Interviewer: The target is a mannose-specific PTS system IIB component from Chloroflexota: MSVMHVRMDNRLIHGQILVSWNSHYKIDHLIVTNDKVANDPLQITLLKAVTPIGAKVSVLTVEDCVKYCLSPEAEKENIFVIAKMPEDGLELVERGLSIPVLNLGNQAFVRNSKKLSNTVFLTEDGVKALKKIHEKGIKITCRMMPTDAEGEFWPTIEKTFPEWTK

The starting binder is a nanobody: QVQLQESGGGLVQSGGSLRLSCAASRNISILLFMGWYRQAPGNQRELVASIINSGYTAYVDSVKGRFTISRDIAENTVYLQMNSLNPEDTAVYYCKGNRTRKGRYLRYWGKGTQVTVSS

Predicted structure:
């Protein structure tokens, strides 16, 4: 398996962030994964058109993303995965994607979300998904840029939302 | 540079067990991902089981419940315990390790060990 990075970012592709990560990694293949996005031809066309790096771009359901990442074809690629939300990150892992780190990126405010940081708002379902990821021994980082701190962020999440982590 | 060497392959009867070992030339803690792969004649090499640096393991459906991946950090070794073997498990088994260094994704493969399951 050749997945270098998994980022959960509800904006999916944000040009300046992605260019910075591409300078840090040599990205051969960018995979955007979320079931609703993968079934929306207009979003697929837009995402492919706005990607600011020279990598191949795929927009896949979570199931198809895992199937591809586990395939022989994927073994020769430097793969960077962008999931939309924490629930997608959990599903990637539950379907068999063995990645040691998941990066919690931008999560915009939605109804019934609470603030973790200026750029990250989480729902109860999102926090419960992150708890399950943590319980599998997978590190959760909170990095916008490759130079940001790589430390485990779960203790901060747990402290911020004790009512949602029991 | 990391060198990987598999051992423990051989001929075994259907229903039998084997334990494969993958010895690393350096401390395996620098490998964020290690996996066992297999290649039957005429097929592509496929992932069978994986372990990440935290100890979290994953398996493909065809081996789940029969195979167990584990590691011994002190011995720099990753294992594949294979139980309830059947002829469909006949393949060359390969060990792989991955790391990222200075933005580069580095892949280390062993040379493989043959497993043959007779009926």
């Amino acid at each position: 398996m050749s997945v270098m990075h998994v980022r959960m970012d509800n904006r999916l592709i944000h040009g300046q962030i992605l260019v910075s990560w591409n300078s840090h990694y040599k990205i051969d293949h960018l995979i955007v994964t979320n079931d609703k996005v993968a079934n929306d031809p207009l979003q697929i066309t837009l995402l492919k058109a706005v990607t600011p790096i020279g990598a191949k771009v795929s927009v896949l359901t979570v199931e198809d993303c895992v199937k591809y990442c586990l395939s022989p074809e994927a073994e020769k690629e430097n793969i960077f995965v962008i999931a939309k939300m924490p629930e997608d990150g959990l599903e990637l892992v539950e379907r068999g994607l063995s990645i040691p780190v998941l990066n919690l990126g931008n999560q915009a405010f939605v109804r019934n979300s609470k603030k973790l940081s200026n750029t990250v708002f989480l729902t109860e379902d999102g926090v419960k998904a992150l708890k399950k990821i943590h319980e599998k021994g997978i590190k959760i980082t909170c990095r916008m840029m490759p130079t940001d701190a790589e430390g485990e962020f779960w203790p901060t999440i747990e402290k911020t939302f004790p009512e949602w982590t029991k | 540079q990391v060198q990987l060497q598999e051992s423990g392959g051989g001929l075994v009867q259907s229903g039998g067990s084997l334990r494969l070992s993958c010895a690393a030339s350096r401390n395996i803690s620098i490998l964020l991902f290690m996996g066992w792969y297999r290649q039957a004649p005429g097929n592509q090499r496929e992932l069978v089981a994986s372990i990440i640096n935290s100890g979290y393991t994953a398996y493909v459906d065809s081996v789940k419940g029969r195979f167990t991946i584990s590691r011994d950090i002190a011995e720099n070794t990753v294992y594949l315990q294979m139980n309830s073997l059947n002829p469909e498990d006949t393949a060359v088994y390969y060990c792989k390790g991955n790391r990222t260094r200075k933005g580069r994704y580095l892949r280390y493969w062993g040379k493989g060990t043959q497993v043959t399951v007779s009926s």

Where do they meet?

Designer: With each chain numbered sequentially, the nanobody covers the target's N-terminus, the region around Glu75 and Asn78, the Val93 to Pro100 stretch, and Lys136 and Gly137. Every structure and outcome here is predicted rather than measured. Each trial is compared with the parent sequence, the best design up to that point.

Interviewer: Is L32S an upgrade or a downgrade for binding?

Designer: A predicted upgrade, so it joins the parent sequence. In CDR1, Leu32 only grazes the target's Pro100, whereas serine rests against it. The binder's Tyr105 also picks up target Val3. A smaller side chain may let the loop settle closer.

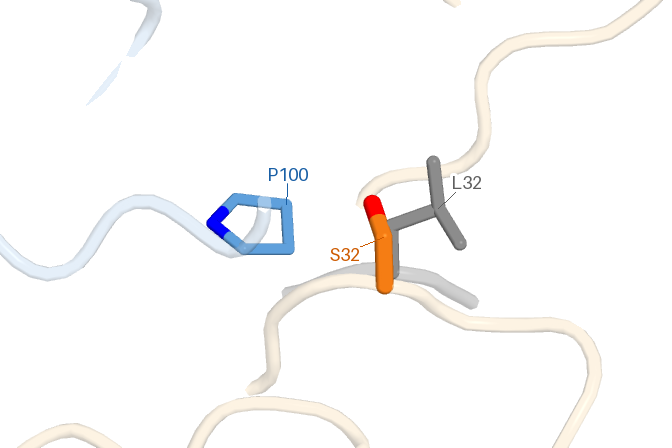
L32S beside target Pro100, with the old side chain gray, the new one orange and target residues blue. Throughout, dashed lines are the polar contacts of just the one model drawn; the discussion ignores those that don't recur across predictions.

Interviewer: Would ordering Y105H give me a better binder?

Designer: No, a worse one is expected. Tyr105, in CDR3, lies across the target's Ser2, Val3 and Met4, while histidine keeps only Met4. The binder's Lys96 also loses its hydrogen bond to the target's Met1 backbone. The smaller, more polar ring probably suits this partly hydrophobic patch less well.

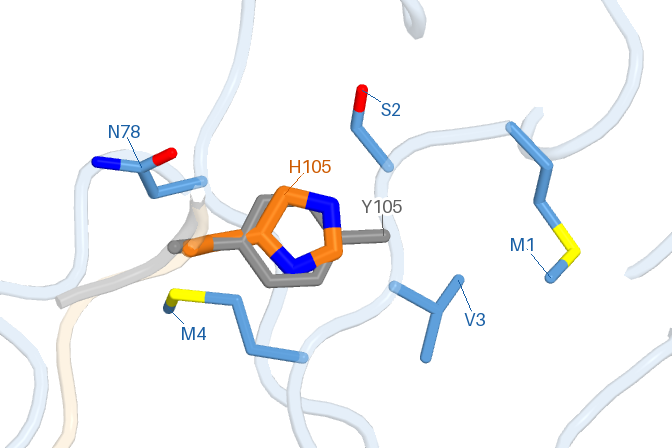
Y105H with target Met1 to Met4 and Asn78.

Interviewer: How does F33I/S50R affect the thermodynamic favourability of binding?

Designer: It drops sharply in the prediction, and the pose changes. In CDR1, Phe33 contacts target Met1 and Ser98, but isoleucine keeps only Ser98. In CDR2, Ser50 hydrogen-bonds to Ser98, whereas arginine reaches the target's Leu70 and forms a salt bridge with Glu75. Arginine may be too long for the original fit, though either mutation could be responsible.

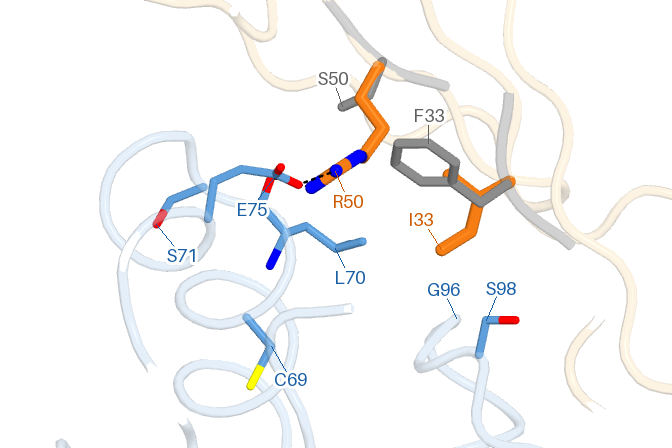
F33I/S50R, with the old binder laid onto the new pose, near target Leu70, Glu75 and Ser98.

Interviewer: Is Y105D a tighter or a looser binder than the parent sequence?

Designer: Far looser, by prediction. No reliable pose emerges, so I can't describe the new contacts. Aspartate plausibly struggles because it puts a short, charged group where tyrosine covers target Val3 and Met4.

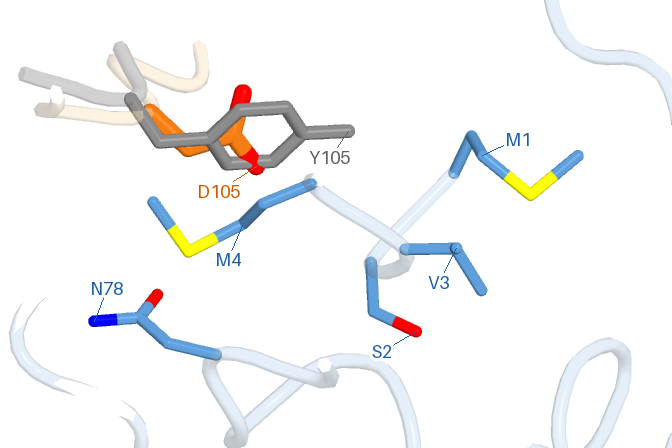
Y105D with target Met1 to Met4 and Asn78.

Interviewer: Would I52A/A58N hurt how the nanobody sticks?

Designer: Yes, it's predicted to hurt badly. Both positions are in CDR2. Ile52 sits against target Ser98 and Ile99, while alanine touches Pro100 instead. Asn58 meets target Gly96, which Ala58 only brushes, and the binder's Tyr105 loses Val3. I suspect the loss of isoleucine's hydrophobic bulk, but the pair doesn't isolate it.

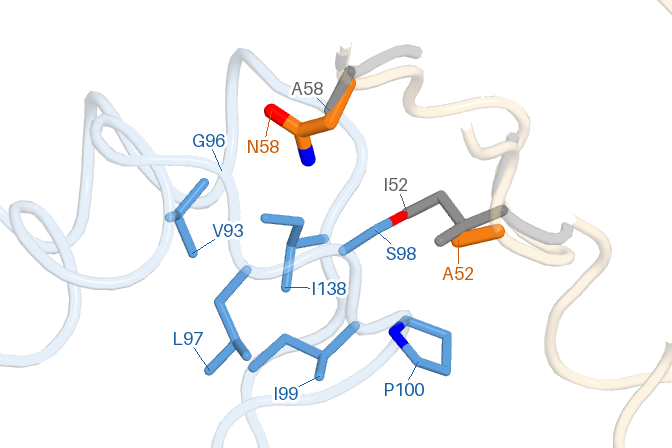
I52A/A58N with target Val93, Gly96 to Pro100 and Ile138.

Interviewer: Does A58Q alone lose or gain affinity?

Designer: It gains predicted affinity and is carried forward. Alanine hardly reaches target Gly96 and Ser98. Glutamine lies against both and hydrogen-bonds to the backbone of Val93 and Leu97. Its extra length over asparagine may be what brings the amide within reach of that backbone.

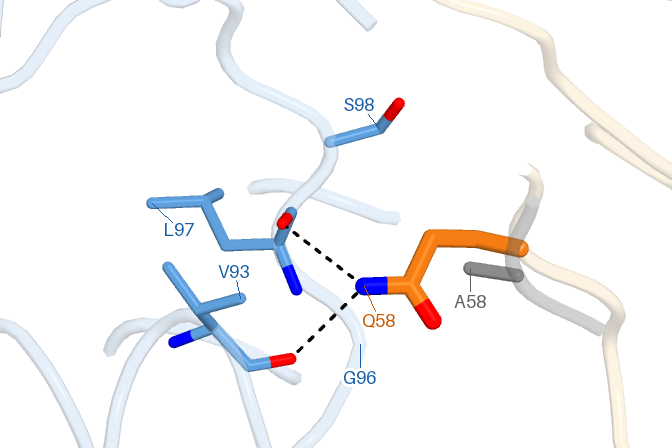
A58Q with target Val93, Gly96, Leu97 and Ser98.

Interviewer: Is Y105N an upgrade or a downgrade?

Designer: A computed downgrade. Like histidine, asparagine holds on to target Met4 but gives up Ser2 and Val3, and the binder's Lys96 again loses its bond to the Met1 backbone. A small polar group seems a poor substitute for tyrosine's broad surface.

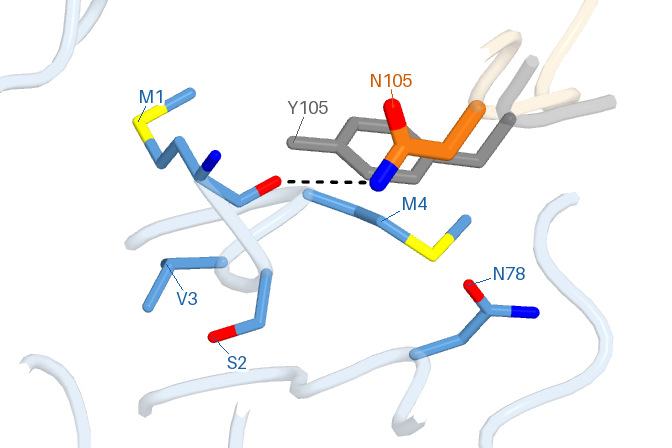
Y105N with target Met1 to Met4 and Asn78.

Interviewer: Would I get a better binder by ordering Y105P?

Designer: No, the prediction is for a much worse one. Proline also retains only target Met4, and the binder's Arg107 loses its hydrogen bond to Ser2. Proline is nonpolar, but it constrains the backbone and may distort this part of CDR3.

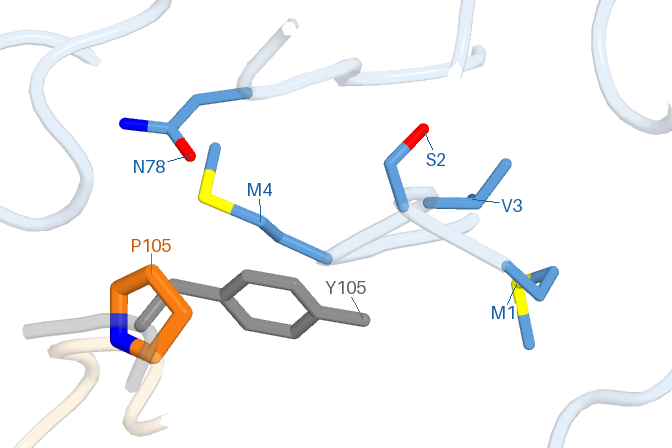
Y105P with target Met1 to Met4 and Asn78.

Interviewer: What does S32M/N98Y do to the favourability of binding?

Designer: Computed favourability falls steeply. Methionine touches target Pro100, as serine does. In CDR3, Asn98 hydrogen-bonds to the target's Met1 backbone, while tyrosine merely skims Met1, Val3 and Pro100. The binder's Tyr105 loses Val3 too. The missing bond is a plausible cause, but added bulk at either position could contribute.

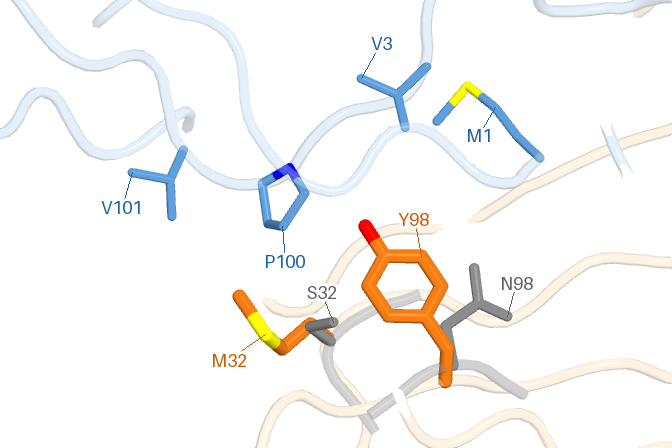
S32M/N98Y with target Met1, Val3, Pro100 and Val101.

Interviewer: Does R107H bind more tightly or more loosely?

Designer: Much more loosely, as modelled. Arg107, in CDR3, hydrogen-bonds to target Ser2, Asn78 and the Glu77 backbone. Histidine keeps the Asn78 bond but only leans on Ser2, and the binder's Lys96 loses its Met1 backbone bond. Arginine's reach and multiple donors appear to tie these target segments together.

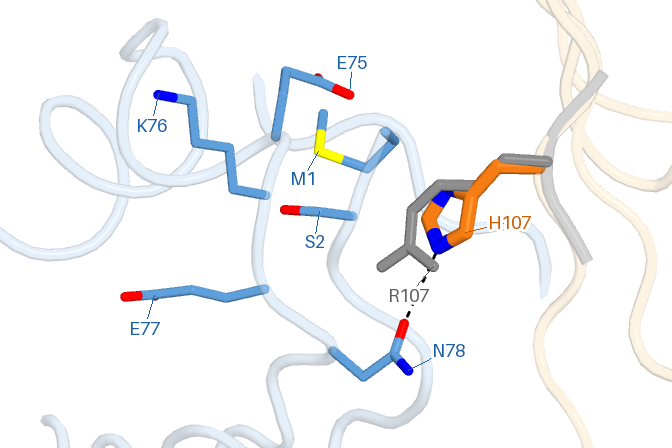
R107H with target Met1, Ser2 and Glu75 to Asn78.

Interviewer: Would F33H/Y56W hurt binding?

Designer: Yes, considerable harm is expected. His33 keeps phenylalanine's contacts with target Met1 and Ser98, even adding a hydrogen bond to the Ser98 backbone. In CDR2, Tyr56 touches target Val93 and Lys136, but tryptophan keeps only Lys136. The binder's Gln58 loses its Leu97 bond, and Tyr105 loses Val3. The larger ring may disturb CDR2, or position 33 may dislike polarity.

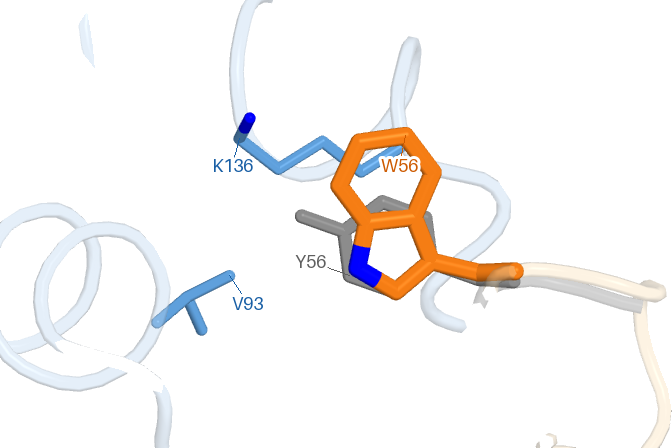
Y56W with target Val93 and Lys136.

Interviewer: Is affinity lost or gained with S32D?

Designer: Neither, as predicted affinity is about the same, so serine stays. Aspartate rests on target Pro100 just as serine does. The position seems to tolerate a charge on a short side chain.

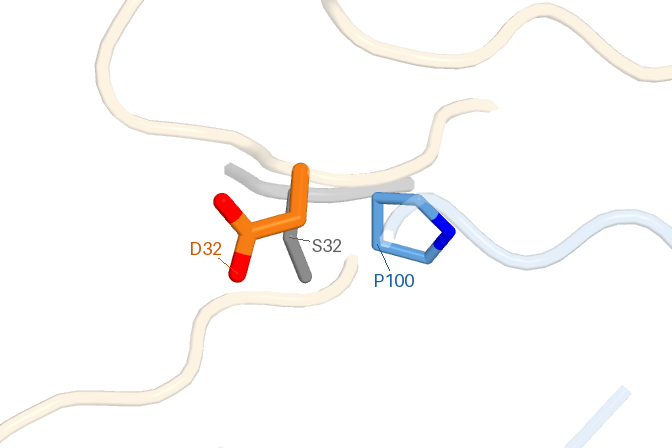
S32D beside target Pro100.

Interviewer: Would you call G103Y/Y105L an upgrade or a downgrade?

Designer: A predicted upgrade, and both mutations enter the parent sequence. Gly103, in CDR3, scarcely meets target His24 and Tyr25. Tyrosine packs against both and against Pro146, and hydrogen-bonds to the Pro146 backbone. Leu105 keeps only Ser2 from tyrosine's contacts. The new aromatic surface at 103 may outweigh that loss, but neither mutation appears alone, so the credit belongs to the pair.

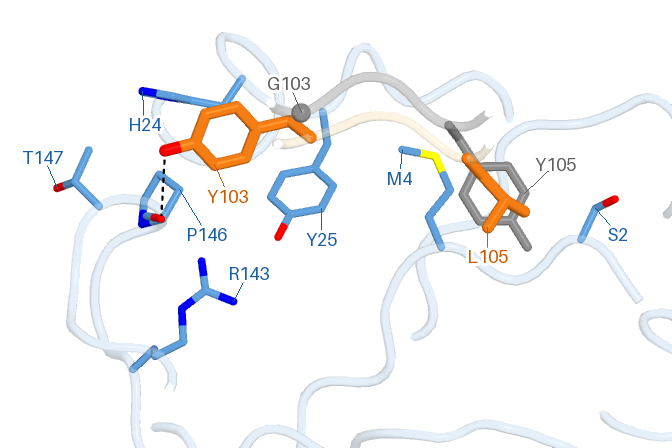
G103Y/Y105L with target Ser2, Met4, His24, Tyr25 and Pro146.

Interviewer: Would ordering Q58H/K96T get me a better binder?

Designer: No, a far worse one is predicted. His58 trades glutamine's backbone bonds to target Val93 and Leu97 for one to Glu94. In CDR3, Lys96 hydrogen-bonds to target Met1 and Ser2 and forms a salt bridge with Glu75, whereas threonine makes no lasting contact.

The framework contacts change too. The binder's Tyr37 loses Glu75 and Gln44 loses Pro72, while its Arg45 pairs with Glu75 and Leu47 meets Leu70. Those gains apparently can't replace the original network, though I can't divide the blame between the mutations.

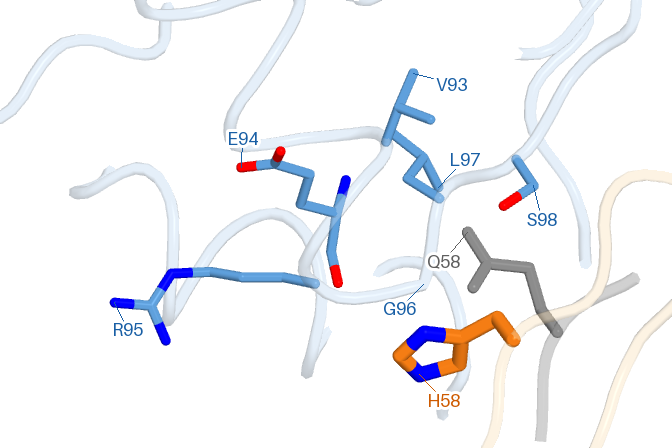
Q58H with target Val93 to Ser98.

Interviewer: How does N53H affect the thermodynamics of binding?

Designer: Computed favourability is essentially unaffected, so asparagine stays. In CDR2, histidine makes fuller contact with target Pro100, which Asn53 only grazes, but the binder's Gln58 loses its bond to the Leu97 backbone. The two effects may cancel.

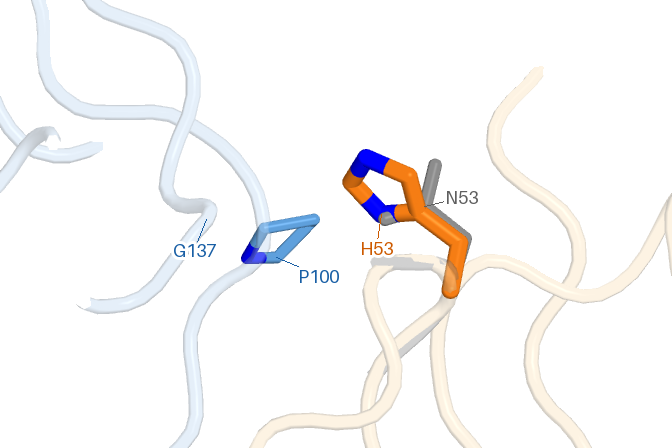
N53H with target Pro100 and Gly137.

Interviewer: Is S54I tighter or looser than the parent sequence?

Designer: Much looser, in the prediction. Ser54, in CDR2, hydrogen-bonds to the target's Gly137 backbone. Isoleucine touches Gly137 and Ile138 but has no hydroxyl for that bond. Although the binder's Leu105 gains Met4, Ser32 loses Pro100, and Gln58 loses its Leu97 bond and Ser98 contact. The branched side chain may nudge the binder out of position.

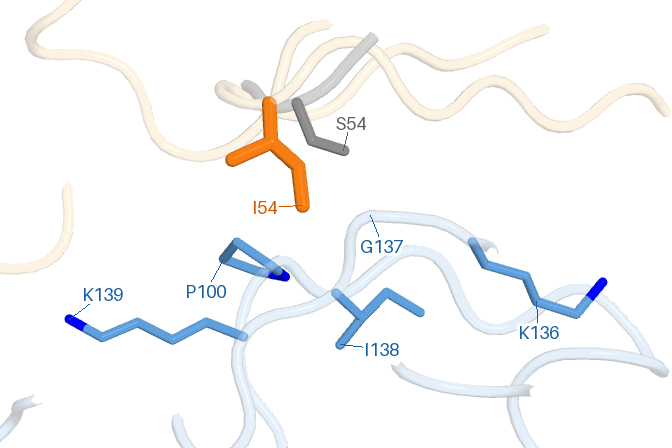
S54I with target Pro100 and Lys136 to Lys139.

Interviewer: Which design comes out best overall?

Designer: The one carrying L32S/A58Q/G103Y/Y105L, which has a confidently modelled interface and is predicted to bind far better than the start: QVQLQESGGGLVQSGGSLRLSCAASRNISILSFMGWYRQAPGNQRELVASIINSGYTQYVDSVKGRFTISRDIAENTVYLQMNSLNPEDTAVYYCKGNRTRKYRLLRYWGKGTQVTVSS

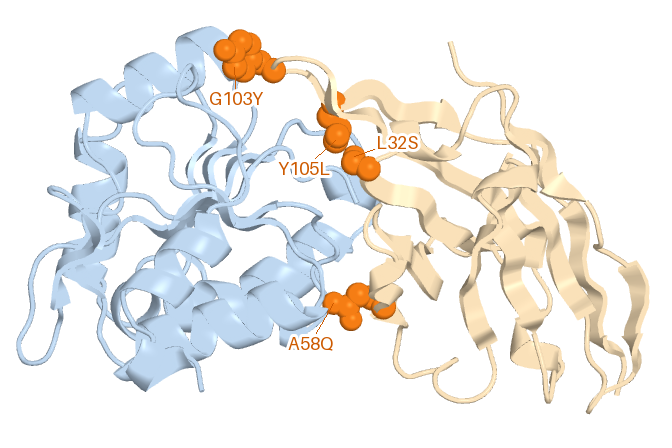
The whole final complex, with the target pale blue, the binder pale orange and side chains that differ from the start as orange spheres.

Interviewer: So what does this target want from a binder?

Designer: The predictions favour side chains that reach its exposed backbone. On the binder, that means glutamine at 58 for Val93 and Leu97, a small serine at 54 for Gly137, and a long arginine at 107 for Ser2, Glu77 and Asn78. The binder's Tyr37, Lys96 and Asn98 hold the Met1 backbone, with the first two also engaging Glu75, and its Ser50 bonds to Ser98.

Around those bonds, the models favour keeping the binder's Phe33, Ile52 and Tyr56 for packing, though the evidence comes only from paired mutations. They prefer a short side chain at 32, beside target Pro100, and Tyr103 together with Leu105, which extends the interface to target His24, Tyr25 and Pro146.

They argue against histidine, asparagine, aspartate or proline at 105, histidine at 107, and isoleucine at 54. A new contact is not enough in itself, since several variants add one while disturbing existing hydrogen bonds and are predicted to bind no better, or much worse.